# Fitting a minibinder to an Mrr domain

How do you cover exposed hydrophobic side chains when charged ones crowd around them? That is the problem on this restriction endonuclease type IV Mrr domain-containing protein from Heimdallarchaeum, where a helical patch of aliphatic and aromatic residues lies among arginines, lysines and glutamates. Every structure and binding outcome below is a computational estimate, and none has been measured.

Target: MRPMEAKQVLRDQFNERKLNISENVRIRMGRKDYRVDFYLKDYKIGIITLDWNRTIPVSKILQLERVKQALKLKKLILVCNSISENAKEFLTYRNQINIQVVHSSEIEKLERKIDDFVS

Starting design: ESAERRVERIFEKYDDDQFFDVFSEIYDEFFDDDEDEEVPEEFGRIPLEWMRAERRGRLSERERERLKRRMQRRLLRVVRRALAALARRRARQ

A model of the two together, with the target as the first chain:
Amino acid sequence: MRPMEAKQVLRDQFNERKLNISENVRIRMGRKDYRVDFYLKDYKIGIITLDWNRTIPVSKILQLERVKQALKLKKLILVCNSISENAKEFLTYRNQINIQVVHSSEIEKLERKIDDFVS
Amino acid sequence: ESAERRVERIFEKYDDDQFFDVFSEIYDEFFDDDEDEEVPEEFGRIPLEWMRAERRGRLSERERERLKRRMQRRLLRVVRRALAALARRRARQ
Repeated sequence: MRPMEAKQVLRDQFNERKLNISENVRIRMGRKDYRVDFYLKDYKIGIITLDWNRTIPVSKILQLERVKQALKLKKLILVCNSISENAKEFLTYRNQINIQVVHSSEIEKLERKIDDFVS
Repeated sequence: ESAERRVERIFEKYDDDQFFDVFSEIYDEFFDDDEDEEVPEEFGRIPLEWMRAERRGRLSERERERLKRRMQRRLLRVVRRALAALARRRARQ
């Protein structure tokens, strides 16, 4: 399943659960605009889908940390194809930033995790 | 304003334990958020090297300051190379 297809699965789940969500939330930081695909206000959870063919690097993870801070999120979930080995190492040792990677091929795991967060 | 001044200002904005905030702000200041943009590999390695140094043990204040200054010089070199590469591409177009 590609990240864009996983986005539709998530939208359907949020609607079924009648969650208070905002879609395509934009935030400007410096000279750049960023988009958070889903923002679950009641839980301060942001979800970003990146449909990149190449692996997501550490620099992108750090940029997403700034997005998380700017929106005062408790958790940011990145849905993507894959992250680099360096990004995996970075997230392992810096787990306090509360950025979680979910591979789009494993979207069922995210569905279960969202059930846990909202319960 | 020069790249050096912009980098220095970002470093002055944050406390010594906020290196990742410095790195993230430098990335936002000088690099585009685009799948096709080639961010230099050196740039991505710097935050990992900082993290590994911290994990090995508690650094003395002097050791941390030396590491911070070394990383600042490396970041400035990477930024300067990226700006020079951008300028060369624009001159060819």

The binder has 93 residues and engages the site mainly through its second and third helices and the loop between them. Each candidate is compared with the working design, the best so far. Mutated residues always belong to the binder, and the partners they touch belong to the target.

## 1. F20R, F31M, E35T, R55K

Phe20 in helix 2 packs against target Leu62, Phe90 and Arg94, and Arg55 in helix 3 against Tyr93. In the loop, Phe31's backbone hydrogen-bonds to Lys32, while Glu35 contacts Trp52, Asn53 and Arg54.

This sequence is predicted to bind more loosely and is dropped. No reliable pose emerges, though placing arginine near target Arg94 is a plausible liability.

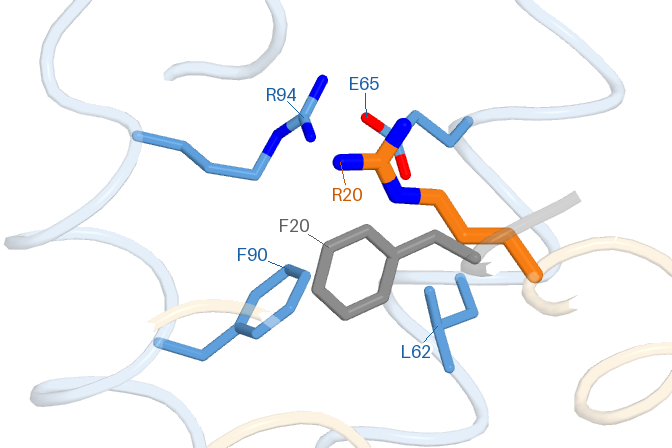
F20R near target Leu62, Glu65, Phe90 and Arg94, with the old side chain gray, the new one orange and target residues blue. Only one of the repeated predictions is pictured each time, with dashes for its possible hydrogen bonds; a bond that most other predictions lack is treated as absent in the text.

## 2. P40L, P47A

Both prolines lie in helix 3. Pro40 has no lasting partner, and Pro47 rests on target Val58 and Leu62.

If these mutations go ahead, the working design is expected to be outperformed, so both carry forward. The new side chains make only glancing contacts, but binder Phe43 gains Leu62 and binder Leu48 gains Tyr93. Proline cannot donate a backbone hydrogen bond, so removing it may let the helix form and seat better.

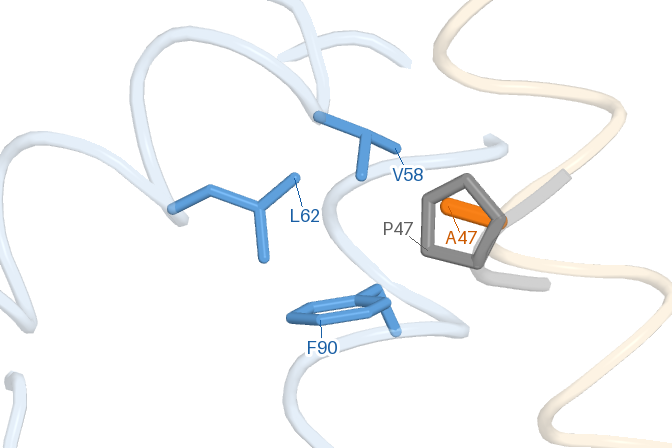
P47A beside target Val58, Leu62 and Phe90.

## 3. F23L, E41S, M51K

Phe23 grazes target Leu62, Glu41 brushes Pro57, Ser84 and Asn86, and Met51 packs on Phe90 and Tyr93.

With these mutations, predicted binding is comparable, and the working design stays. Leu23 packs on Leu62, while Lys51 keeps both aromatic partners and hydrogen-bonds to their backbone. Binder Leu48 loses Tyr93, so gains and losses may cancel.

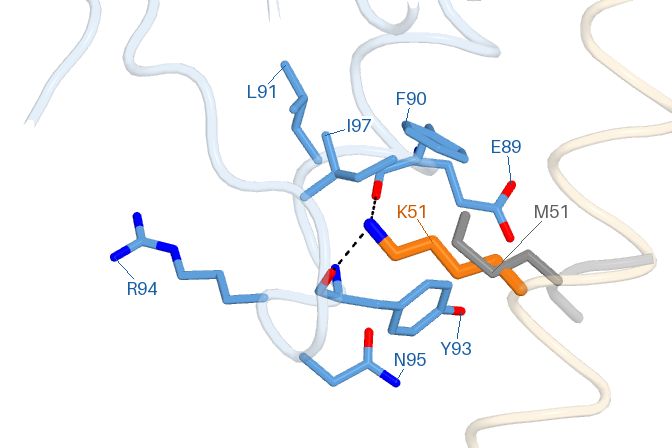
M51K among target residues including Phe90, Tyr93 and Arg94.

## 4. E35T, L48K, R52V

Glu35 now only skims target Arg54. Leu48 lies against Asn86, Glu89, Phe90 and Tyr93, and Arg52 forms a salt bridge with Glu89 while leaning on Tyr93.

This sequence binds about as tightly in the model and is not kept. Val52 retains Tyr93, and Lys48 takes over the bridge to Glu89 and hydrogen-bonds to Asn86. Moving the positive charge one helical turn probably compensates for losing the arginine.

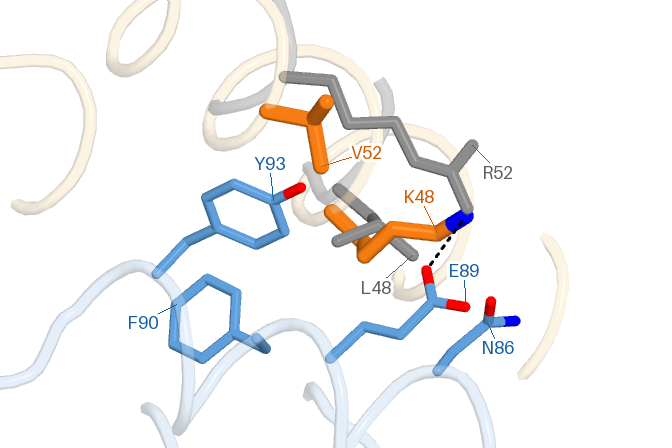
L48K and R52V facing target Asn86, Glu89, Phe90 and Tyr93.

## 5. E35V, F43W, G44F

Glu35 is at the fringe of target Arg54. In helix 3, Phe43 packs on Ser59 and Leu62, and Gly44 just reaches Val58.

Against this candidate, the working design is predicted to remain much the better binder. The variant has no dependable placement. Enlarging adjacent residues may overfill the space where the helices meet.

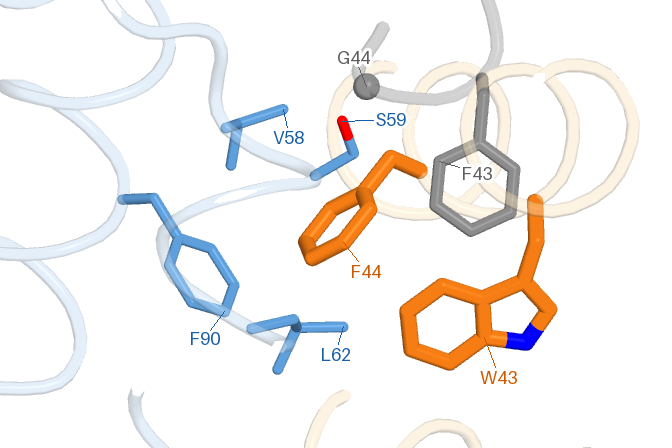
G44F and F43W near target Val58, Ser59, Leu62 and Phe90.

## 6. F20S, L48V, R55H

Phe20 touches target Leu62, Glu65 and Arg94. Leu48 covers the patch around Phe90, and Arg55 packs on Tyr93 and hydrogen-bonds to its backbone.

If these mutations are made, predicted binding improves, and this becomes the working design. Ser20 hydrogen-bonds to Arg94, Val48 holds Asn86, Glu89 and Phe90, and His55 keeps Tyr93. Binder Leu40 also settles onto Pro57. Smaller side chains may allow a closer fit, although no single mutation can take the credit.

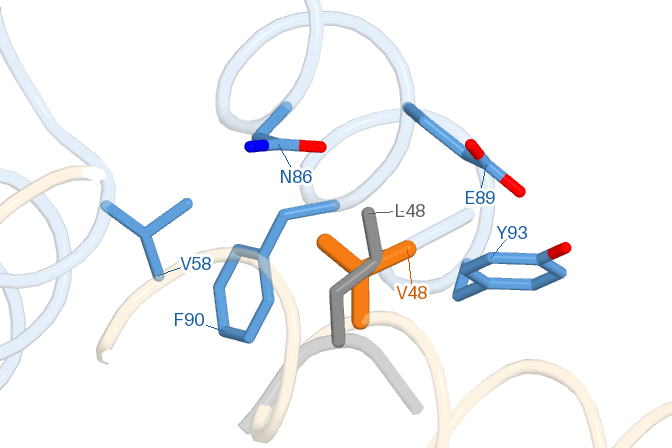
L48V beside target Val58, Asn86, Glu89, Phe90 and Tyr93.

## 7. F31I, E35R, H55D

Phe31 bonds to target Lys32 through its backbone, Glu35 grazes Arg54, and His55 rests on Tyr93.

This sequence is predicted to bind far more loosely and is discarded. Ile31 and Asp55 keep those partners, but Arg35 finds none, and binder Val48 loses Phe90. Arginine may suit this basic flank poorly, and aspartate is a weak helix former.

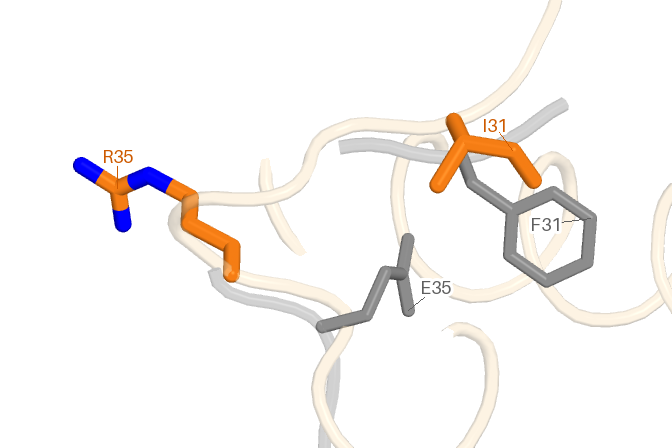
F31I and E35R, with no target residue close enough to draw.

## 8. D28E, K68R

Asp28 in helix 2 makes a backbone hydrogen bond to target Arg31. Lys68 in helix 4 has no regular contact.

The working design is expected to be matched, and it stays. Glu28 keeps the backbone bond and adds a salt bridge to Arg66, while Arg68 remains uninvolved. An exposed ion pair competes with water, which may explain why it adds so little.

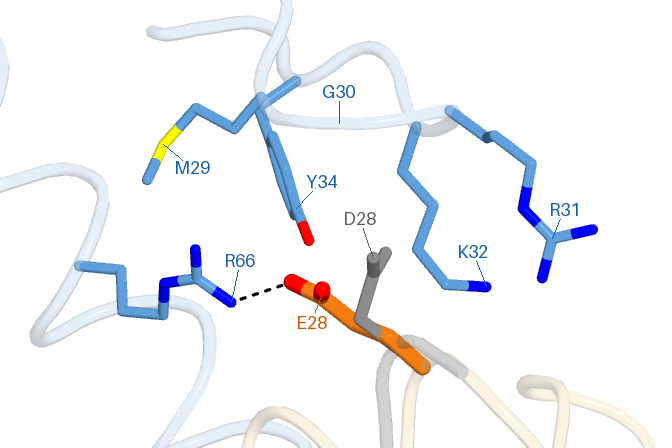
D28E near target Arg31, Lys32, Tyr34 and Arg66.

## 9. E35A, D36F

Both acidic loop residues lightly touch target Arg54.

With these mutations, binding is likely to be much poorer, so neither is kept. The model cannot place the binder with confidence. Such faint contacts hardly explain this, though the loop may need polar residues beside a basic surface.

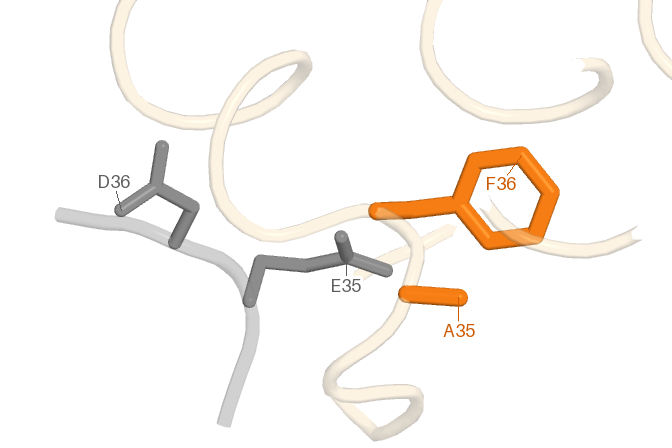
E35A and D36F laid onto the earlier design's pose, with no target residue close enough to draw.

## 10. D32S, L40F, A47T, M51W

Binder Asp32 pairs with target Lys32. Leu40 packs on Pro57, Ala47 grazes Val58, and Met51 lies against Phe90, Tyr93 and Arg94.

This sequence is computed to bind much more loosely and is set aside. Its pose is uncertain, but removing an ion pair while enlarging the helix 3 face could cost both attraction and fit.

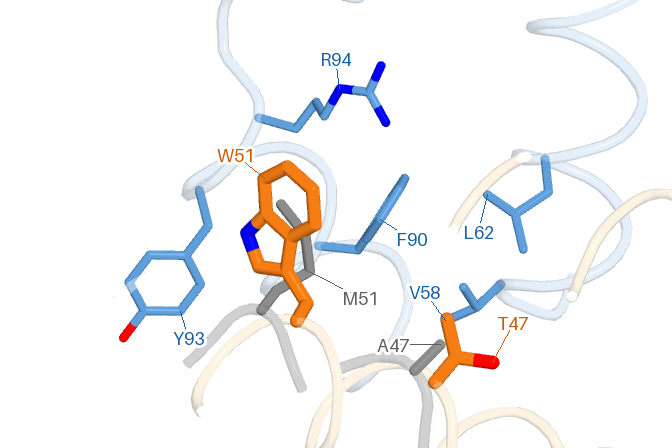
M51W and A47T near target Val58, Leu62, Phe90, Tyr93 and Arg94.

## 11. V48A, R52I

Val48 packs on target Asn86, Glu89 and Phe90, while Arg52 bridges to Glu89 and touches Tyr93.

Here the working design is predicted to stay far ahead. Ala48 merely brushes Asn86, and Ile52 packs on Glu89 and Tyr93 without supplying a charge. Alanine is probably too small, and unlike candidate 4, this one offers no replacement salt bridge.

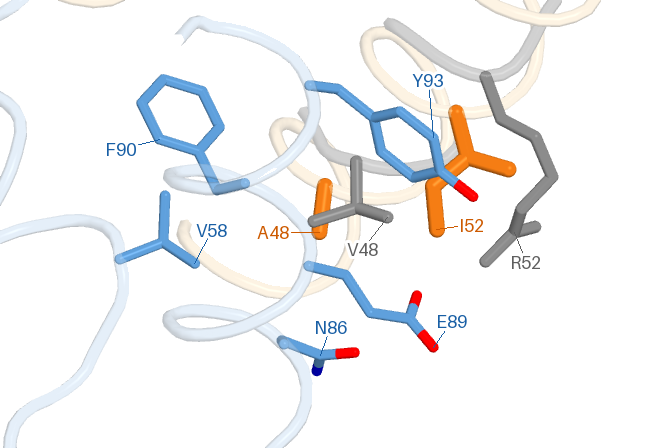
V48A and R52I facing target Asn86, Glu89, Phe90 and Tyr93.

## 12. F23V, D28H, G44L

Phe23 skims target Leu62, Asp28's backbone bonds to Arg31, and Gly44 sits close to Val58 and Asn86.

If these mutations are made, predicted binding is far poorer, and the candidate is dropped. No trustworthy pose results. As in candidate 5, bulk at binder position 44 is a suspect, as is losing an acid among basic residues.

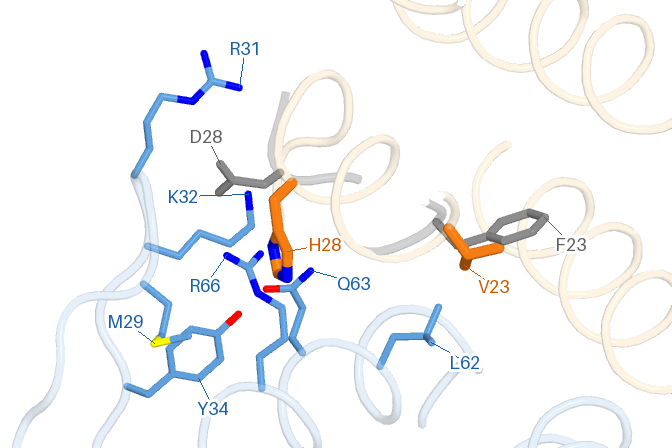
D28H and F23V laid onto the earlier design's pose, near target Arg31, Lys32, Leu62 and Arg66.

## 13. Y27H, D33W, E37F, M51S

Tyr27 packs on target Lys32, Ser59 and Gln63. Asp33 touches Trp52 and bridges to Lys60, Glu37 grazes Arg54 and Thr55, and Met51 covers Phe90, Tyr93 and Arg94.

This sequence is predicted to bind more loosely and is not kept. His27 hydrogen-bonds to Lys32 and Gln63, and Ser51 retains methionine's partners. Trp33 and Phe37 make little or no contact, so the lost Lys60 bridge is a likely cost.

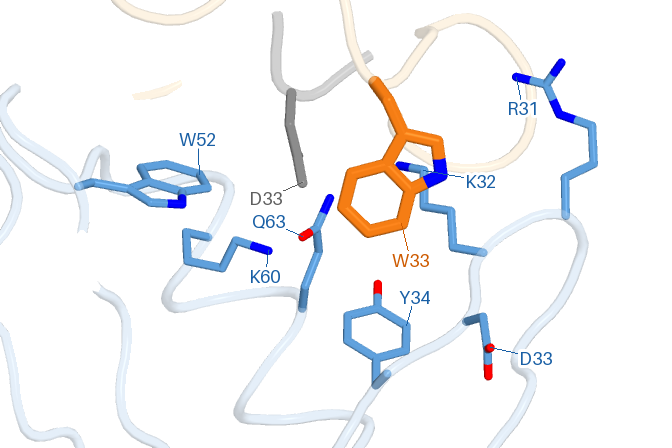
D33W near target Lys32, Trp52, Lys60 and Gln63.

## 14. S24A, Y27F, E35S, M51A

Ser24 rests on target Arg66, and Tyr27 on Lys32, Ser59 and Gln63. Glu35 skims Arg54, and Met51 packs on Phe90, Tyr93 and Arg94.

The working design is expected to be outperformed, so all these mutations carry forward. Ala24 keeps Arg66, Phe27 keeps Ser59 and Gln63, Ser35 still grazes Arg54, and Ala51 holds Phe90 and Arg94. Binder Phe23, Ala47 and Val48 gain packing on Leu62, Phe90 and Tyr93, respectively. Compact, helix-friendly alanines may let the surfaces close up.

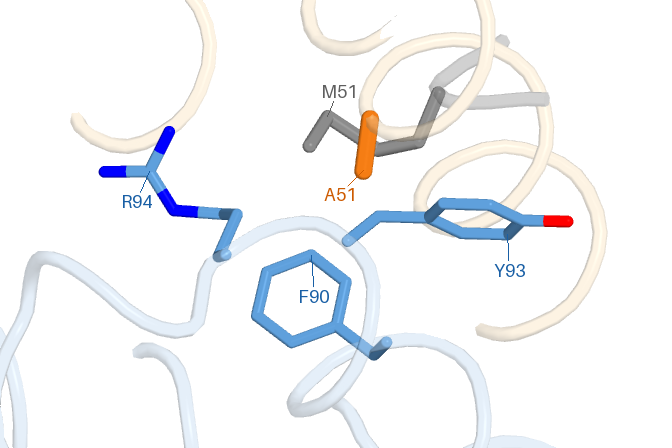
M51A beside target Phe90, Tyr93 and Arg94.

## 15. D21Y, A24H, A47L, R52V

Asp21 brushes target Arg66 and Gln69, Ala24 packs on Arg66, and Ala47 on Phe90. Arg52 bridges to Glu89 and both hydrogen-bonds to and packs on Tyr93.

With these mutations, binding is likely to be much poorer, and the working design stands. Tyr21 only grazes Gln69. His24 and Leu47 add contacts around Leu62, but Val52 abandons Glu89 and binder Val48 loses Tyr93. The extra packing apparently cannot offset these losses.

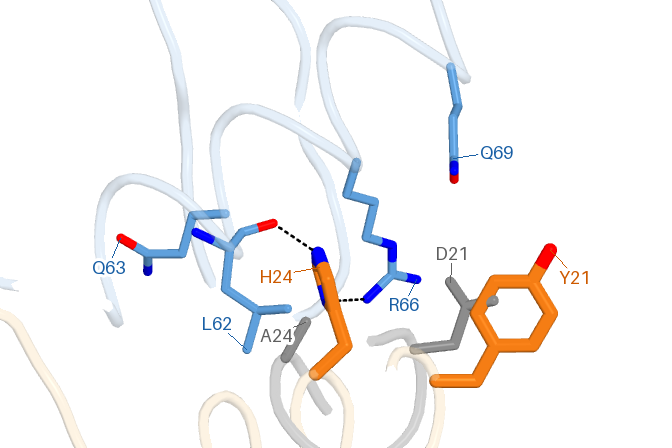
A24H and D21Y near target Leu62, Gln63, Arg66 and Gln69.

## 16. Y14S, F19H, S20N, R45L

Tyr14, in a loop, grazes target Arg66, and Phe19 has no steady partner. Ser20 brushes Leu62, Glu65 and Arg94, and Arg45 skims Asn86.

This sequence is predicted to bind far more loosely and is discarded. Ser14 and His19 have no stable contacts, Asn20 stays marginal, and Leu45 packs on Asn86. The contacts do not explain the drop, though the lost aromatics might support the binder's own fold.

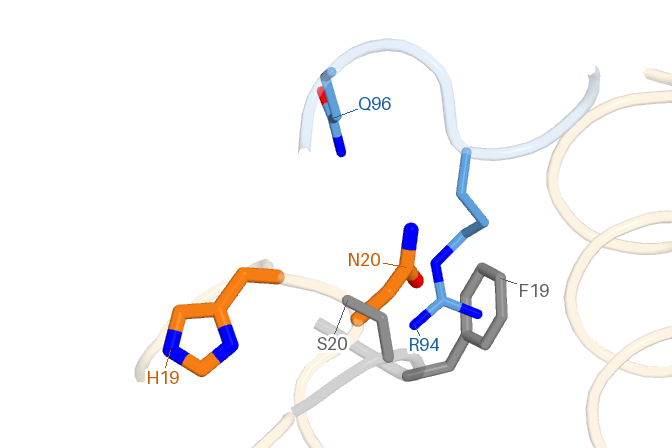
S20N and F19H near target Arg94 and Gln96, with the old binder laid onto the new pose.

## What the predictions favor

Candidate 14 is the best overall, with a confidently modelled interface and far better predicted binding than the start. It carries F20S, S24A, Y27F, E35S, P40L, P47A, L48V, M51A and R55H.

Final design: ESAERRVERIFEKYDDDQFSDVFAEIFDEFFDDDSDEEVLEEFGRIAVEWARAEHRGRLSERERERLKRRMQRRLLRVVRRALAALARRRARQ

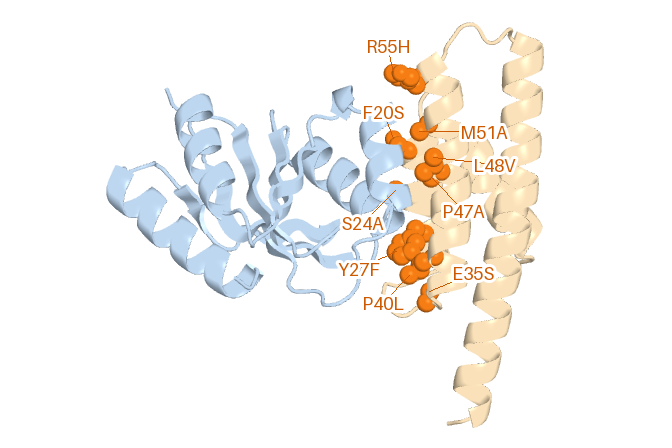
The final complex, with the target pale blue, the binder pale orange and side chains that differ from the start as orange spheres.

Because mutations came in groups, preferences at single positions remain inferences. The predictions favor a compact helix 3 face around target Val58, Phe90 and Tyr93: glycine at binder position 44, alanine at 47 and 51, valine at 48 and histidine at 55. Binder Phe23, Phe27 and Phe43 cover target Ser59, Leu62 and Gln63, with Ala24 against Arg66.

Around that core, the models favor complementary charges. Binder Arg52 pairs with target Glu89, while binder Asp28, Glu29 and Asp33 meet target Arg66, Arg31 and Lys60, respectively. They argue against prolines in helix 3, bulk at binder positions 44 and 47, swapping the loop's acids for hydrophobic residues, and leaving target Glu89 without a positive partner.